The target is the thiamine biosynthesis protein ThiS from Corynebacterium bovis: MERMMICTDVNGEEHCVEPATTVAELVGGIVDSTRGIAVAVDGRVLPRDRWSETLGDLRPESVDILTVVQGG

The starting binder is a nanobody (VHH) of 124 residues: QVQLQESGGGLVQPGGSLRLSCAASGRTFSTPYMGWFRQAPGKGREFVASINWRTGATDYTDSVKGRFTISRDNAKNTMYLQMNNLKPEDTATYYCARGTALTDDGSLLLFIHWGQGTQVTVSS

Computed backbone of the complex, before any changes:
């Protein structure tokens, strides 16, 4: 059985995961806390209620993880 | 930054053997997995094998079990893939990468930090 990966650029660096991996799992593996972050998939913000979607379904070319910082 | 350099690819006849090497510069505890992947022209990237650098635990895709062996040399900071009984369908560019587990039991892995690839061609 072939184990084909889903590979996508995350903040400009290639990341590969198995197709069943959710956006929440991918992001959780990269950041220490999801507080104050936004995720864009192929240039469009992915609302937090869609983070249960899998990389196999989304098949993104890019994922941008953005930290929202309030002015201090 | 982790840098990875693959070597050992080449042209071999069916049934032949090759040993790939992946030399890593630097060590990070955040990416304790290393893996081998392959990509044939016009196809996606396929997982081949992985090893947990800390525990030695290994995993293989079904089509290479019994023929390929992943190993590590901690003193040289180098991972190997011994490929025996090579077949034409093993023809691909082989990449090494470092990774981390997305689950506590290691059932889902994330691979980042990639080498540039080494070509393996199996043809008579």
């Amino acid at each position: 059985m072939e184990r084909m990966m889903i590979c996508t650029d995350v903040n400009g660096e290639e990341h590969c995961v198995e197709p069943a991996t959710t956006v929440a799992e991918l992001v959780g593996g990269i950041v220490d806390s999801t507080r104050g972050i936004a995720v864009a998939v192929d240039g469009r913000v992915l609302p937090r209620d869609r983070w249960s979607e899998t990389l196999g379904d989304l098949r993104p070319e890019s994922v941008d993880i953005l930290t929202v910082v309030q002015g201090g | 930054q982790v840098q990875l350099q693959e070597s050992g690819g080449g042209l071999v006849q069916p049934g032949g053997s090759l040993r790939l090497s992946c030399a890593a510069s630097g060590r990070t505890f955040s990416t304790p997995y290393m893996g081998w992947f392959r990509q044939a022209p016009g196809k996606g990237r396929e997982f081949v094998a992985s090893i947990n650098w800390r525990t030695g635990a290994t995993d293989y895709t079904d089509s290479v079990k019994g023929r390929f062996t992943i190993s590590r040399d901690n003193a040289k900071n180098t991972m190997y893939l011994q490929m025996n009984n090579l077949k034409p369908e093993d023809t691909a560019t082989y990449y090494c990468a470092r990774g981390t587990a997305l689950t506590d039991d290691g059932s889902l892995l994330l691979f980042i930090h990639w080498g540039q690839g080494t070509q393996v061609t199996v043809s008579s």

The site comprises the target's N-terminal loop, a strand region around E14 to V17, the loop after it, and a helix carrying E25, L26 and G29. Residues are numbered sequentially along each chain, not by an antibody scheme. All structures and binding effects described here are predictions, and none has been measured.

The binder's framework holds the N-terminal loop: R45 and F47 make backbone hydrogen bonds with target M5 and R3, while F37 and E46 rest against M5 and M4. R45 also forms a salt bridge with target E14, as D59 in CDR2 does with R3. CDR3 spans the strand and helix, with F111 bonded backbone to backbone with target C16.

The first design makes the edit I112V in CDR3, where the isoleucine lies against target H15. After I112V, the predicted affinity is higher. Valine keeps the H15 contact, and binder L110 loses its contact with target L26. The shorter branched side chain may sit more easily here, though the contacts do not explain the gain. This becomes the working design.

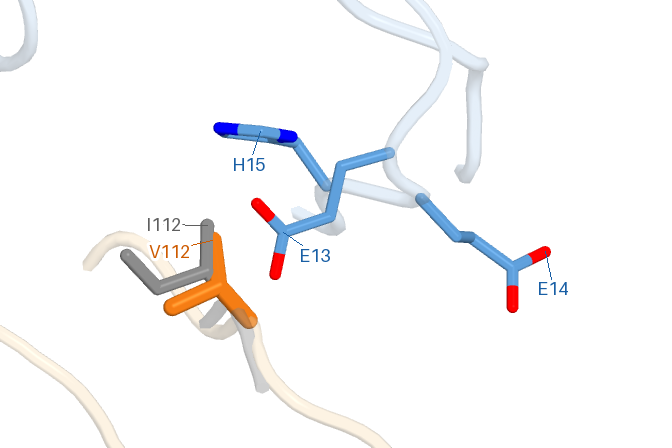
I112V beside target E13, E14 and H15, with the old side chain in gray, the new one in orange and target residues in blue. Here and below, any dashes link polar atoms that lie close in one sampled model; the description keeps to bonds found in a majority of the models.

Next is H113F, which replaces a CDR3 histidine that hydrogen bonds to target E13. This form is predicted to grip the target far less tightly. Phenylalanine finds no lasting contact, and binder W114 comes away from target E14. A nonpolar ring probably suits this acidic edge poorly, and it may also unsettle its neighbor. H113 stays.

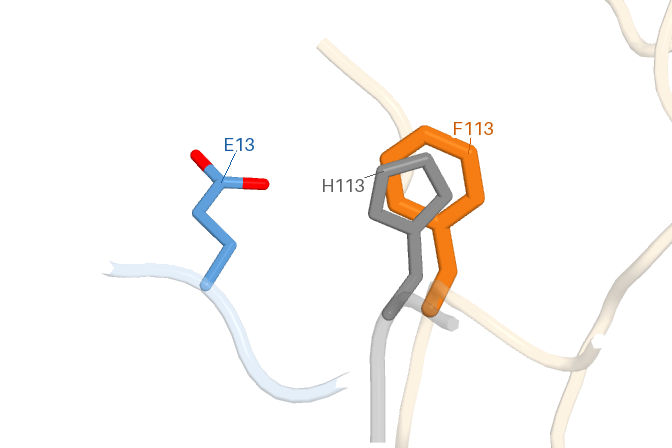
H113F with target E13.

L108R changes a CDR3 leucine that only grazes target E18, T21 and E25. In the model, it is an affinity-enhancing edit. Arginine settles against all three and forms salt bridges with both glutamates. A long, positive side chain seems to reach and complement an acidic patch that leucine leaves largely unused. The working design now carries I112V/L108R.

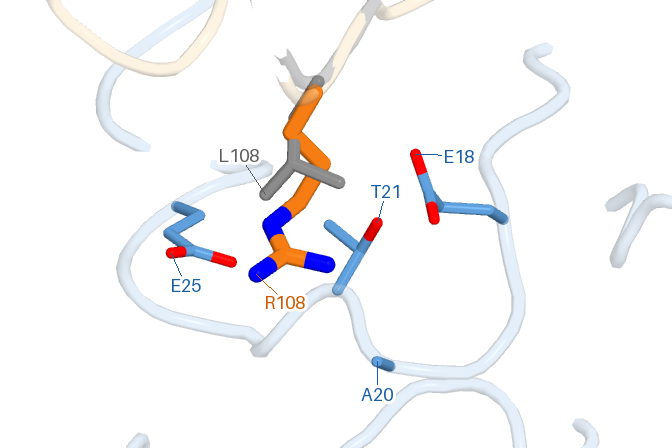
L108R with target E18, A20, T21 and E25.

L102K alters another CDR3 leucine, one that rests against E25 in the target's helix. After this edit, the computed affinity is much lower. The model cannot place the binder reliably, so there are no new contacts to read. Although E25 is acidic, it already pairs with R108, and leucine's nonpolar shape may be more useful here than another charge. The edit is dropped.

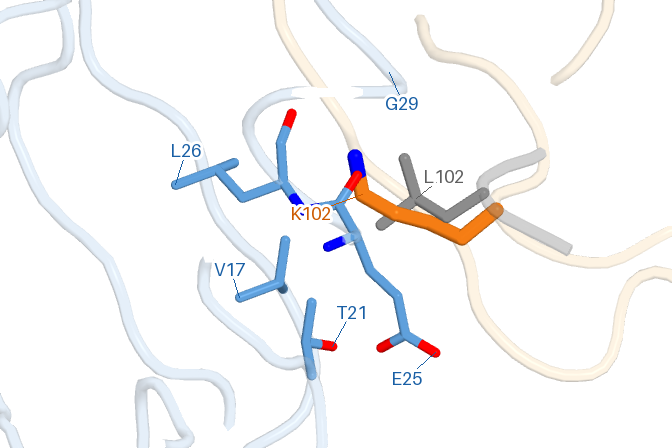
L102K laid onto the earlier design's pose, with target V17, T21, E25, L26 and G29.

V112P returns to the position against target H15. The proline form is expected to hold the target much less tightly. It still touches H15, and L110 gains target G29, but H113 loses its bond to target E13, and W114 loses both its backbone bond and its packing with E14. Proline restricts the backbone and lacks an amide hydrogen, which probably pulls the following residues out of line. V112 stays.

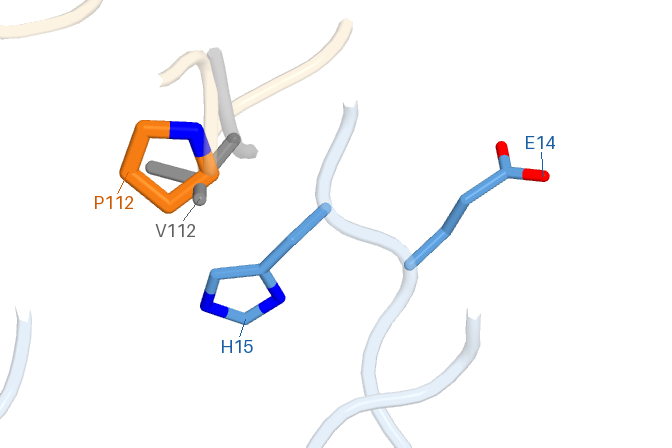
V112P with target E14 and H15.

D59E/L102I/R108Y changes the binder's salt bridge to target R3, its leucine against E25, and its arginine between E18 and E25. The combination is predicted to be strongly affinity-reducing, and it yields no dependable binding arrangement. Removing the arginine's salt bridges is a plausible cause, but this design cannot separate the three edits. None is kept.

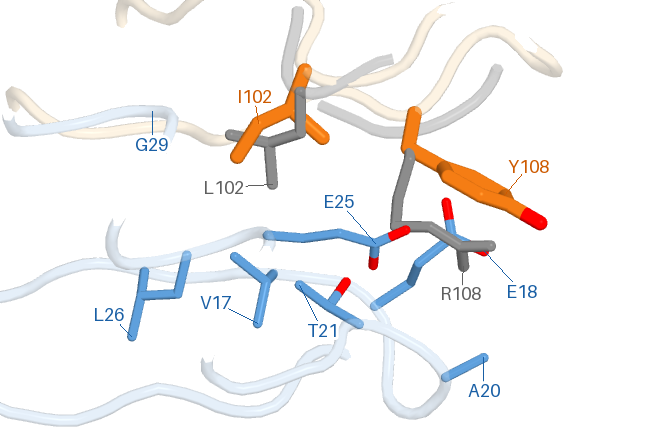
R108Y and L102I laid onto the earlier design's pose, with target V17, E18, A20, T21, E25, L26 and G29.

V112G removes the side chain that meets target H15. After V112G, the modelled affinity is far lower, and the binder's placement becomes uncertain. Glycine offers nothing to pack with and loosens the backbone. Taken with the isoleucine, valine and proline results, this suggests that the position needs a compact side chain that supports an extended chain. The working design is unchanged.

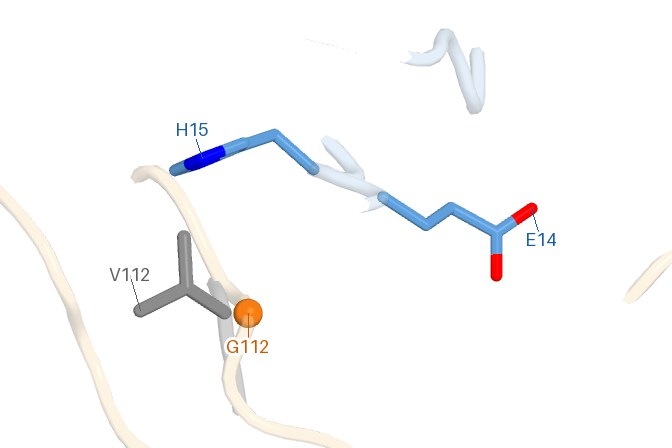
V112G with target E14 and H15.

R108Y is then made alone, replacing the arginine that touches target T21 and pairs with E18 and E25. This form is predicted to bind much less tightly, with no trustworthy docking. Tyrosine cannot make the salt bridges, and since uncharged leucine is tolerated in the starting binder, the rigid ring may also fit badly. This edit could by itself account for the loss in D59E/L102I/R108Y. R108 stays.

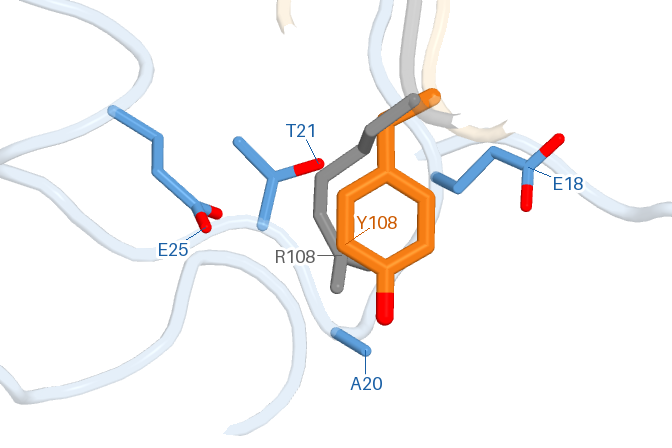
R108Y with target E18, A20, T21 and E25.

L110F enlarges a CDR3 leucine that sits among target H15, V17 and L26, between strand and helix. It is computed to be a sharply affinity-reducing edit. No reliable complex emerges, so the reason is a guess: the hollow may accept leucine but leave too little room for an aromatic ring. L110 is retained.

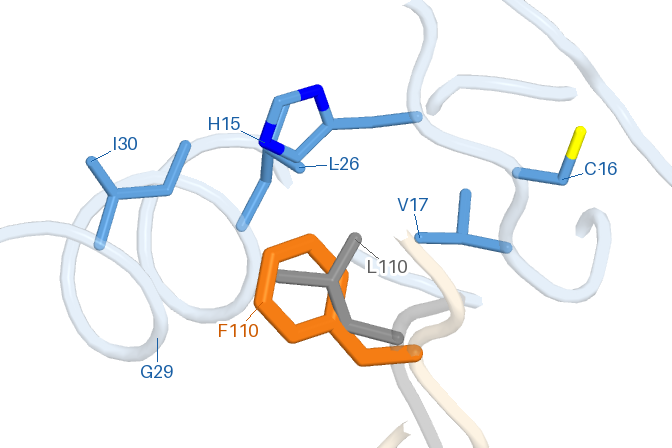
L110F with target H15, C16, V17, L26, G29 and I30.

F111I changes the CDR3 residue whose backbone bonds to target C16. After F111I, the expected affinity is much lower. That bond survives, and binder S107 gains a backbone hydrogen bond to target R3. However, R45 loses target C7 and its salt bridge with E14, and L102 leaves E25. These scattered losses suggest that the phenyl ring helps position CDR3 and the framework together. F111 stays.

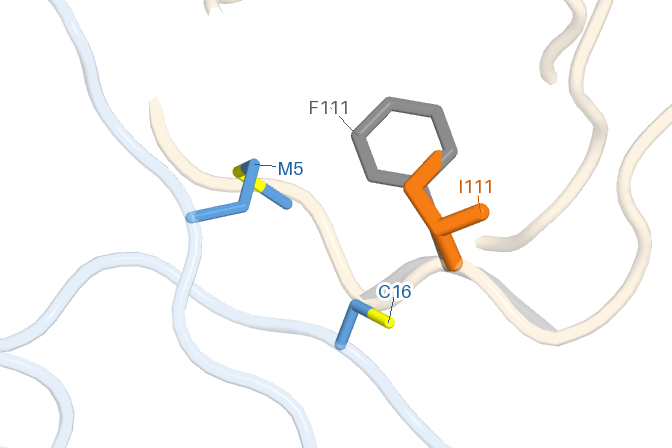
F111I with target M5 and C16.

T100S trims a CDR3 threonine that just brushes target G29. The serine form is predicted to grip about as tightly. It makes no persistent contact, so the missing methyl group probably contributes little. The working design keeps T100.

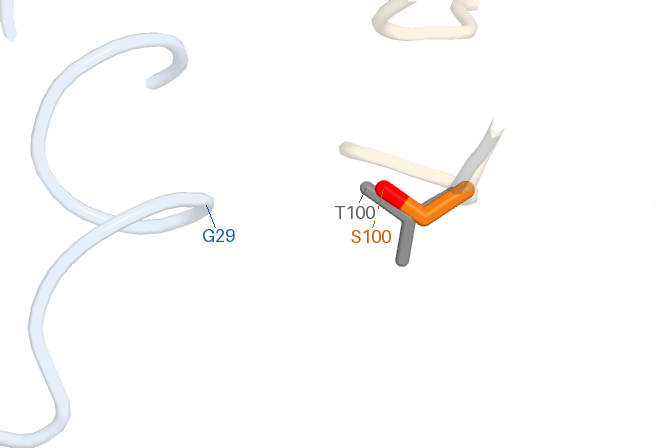
T100S with target G29.

D59E/L102S/H113S edits the binder residues that pair with target R3, lie against E25 and hydrogen bond to E13. Together they are predicted to reduce affinity greatly. E59 keeps the salt bridge and S102 still meets E25, while T103 and L110 gain contacts with target E25 and G29. S113 only skims E13 and E14. The small serines may give up useful packing and hydrogen bonding, but no single edit can be blamed. All three are discarded.

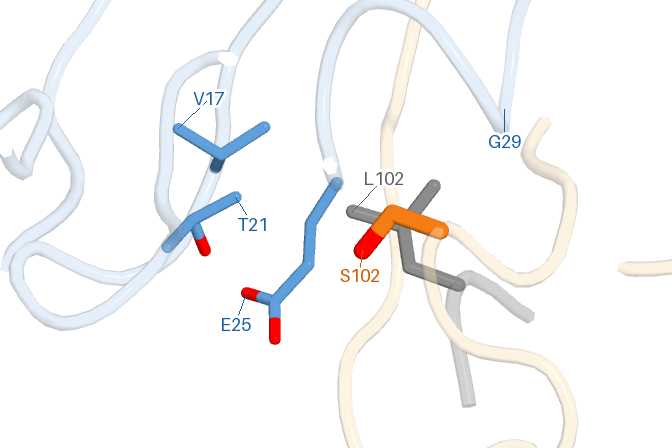
L102S with target V17, T21, E25 and G29.

F29D/T103N/L109R combines a CDR1 position with no regular target contact and two in CDR3: T103 lightly touches target E25, and L109 grazes C16, V17 and E18. After these edits, the predicted affinity is higher. D29 remains off the interface and N103 remains marginal. R109 makes a salt bridge and a backbone hydrogen bond with target E18, despite coming near the positive R3. Binder F47 and F111 gain contact with target M5, while H113 loses its E13 bond, which is therefore dispensable in this setting. R109 is the likeliest contributor, though it is never tested alone. All three join the working design.

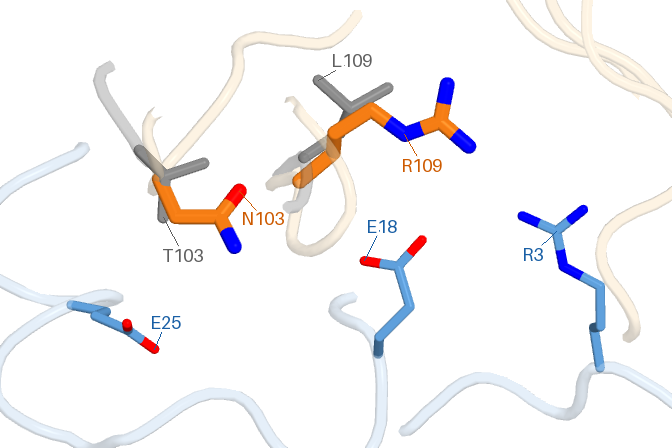
L109R and T103N with target R3, E18 and E25.

R108K swaps an arginine that now lies along target A20, T21 and E25 and makes its salt bridge with E25. The lysine form is expected to hold the target about as tightly. It preserves those contacts and adds a hydrogen bond to the A20 backbone, while F47 loses target M5. A positive charge on a flexible chain seems to matter more than the particular end group. The working design keeps R108.

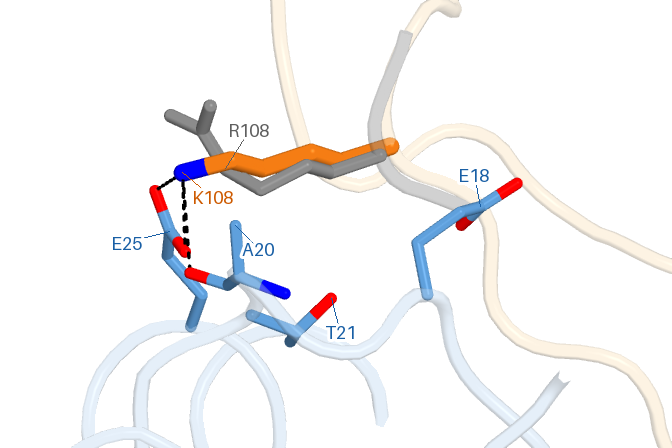
R108K with target E18, A20, T21 and E25.

R108Y is tried again, now with R109 alongside, replacing the same contacts with target A20, T21 and E25. The model finds it affinity-reducing, though less severely than before. Of those contacts tyrosine keeps only A20, and R109 loses its salt bridge with target E18. The ring appears both to forfeit the charge pairing and to disturb its neighbor. R108 stays.

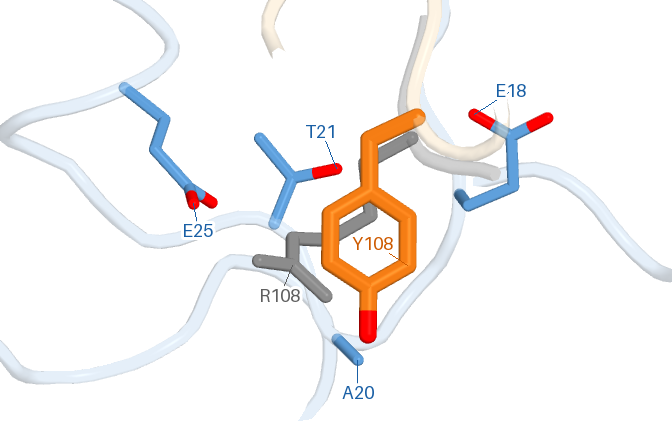
R108Y in the R109 background, with target E18, A20, T21 and E25.

L102H/L110K/F111Y changes the leucine against target E25, the leucine among H15, V17 and G29, and the phenylalanine that touches M5 and bonds to C16. After these edits, the computed affinity is far lower, and the model settles on no credible complex. Each adds polarity to a nonpolar side chain at the interface. Burying lysine beside target V17 may be especially costly, but the effects are not separated. None is carried forward.

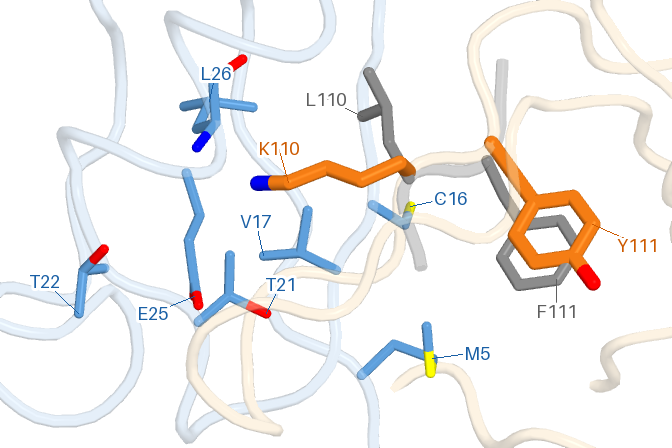
L110K and F111Y laid onto the earlier design's pose, with target M5, C16, V17, T21, T22, E25 and L26.

The best design overall carries F29D/T103N/L108R/L109R/I112V. It is predicted to bind far better than the starting binder, and its interface is modelled with confidence.

Its sequence is: QVQLQESGGGLVQPGGSLRLSCAASGRTDSTPYMGWFRQAPGKGREFVASINWRTGATDYTDSVKGRFTISRDNAKNTMYLQMNNLKPEDTATYYCARGTALNDDGSRRLFVHWGQGTQVTVSS

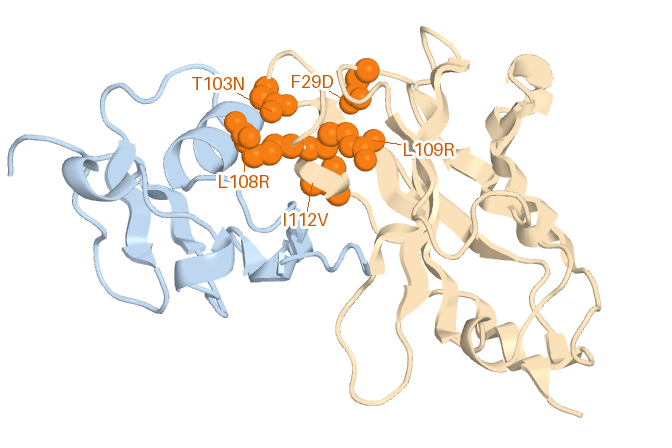
The whole final complex, with the target in pale blue, the binder in pale orange and the side chains that differ from the start as orange spheres.

For this target, the predictions favor a binder with backbone pairing, a closely fitted nonpolar center and positive charge at the acidic rim. The backbone bonds come from binder R45, F47, F111 and W114, meeting target M5, R3, C16 and E14, with salt bridges from R45 to E14 and D59 to R3. In the center, the model prefers leucine at 102 and 110, phenylalanine at 111 and valine at 112. At the rim, it favors arginine or lysine at 108, facing target E25, and probably arginine at 109, facing E18. Position 100 tolerates serine, and any benefit from D29 or N103 is unresolved.

The predictions argue against aromatic rings at binder 108 and 110, lysine at 102, isoleucine at 111, proline or glycine at 112, and phenylalanine at 113. Added positive charge pays off in the model where the old side chain only grazes the acidic patch, and edits that replace a well-seated leucine consistently fare poorly.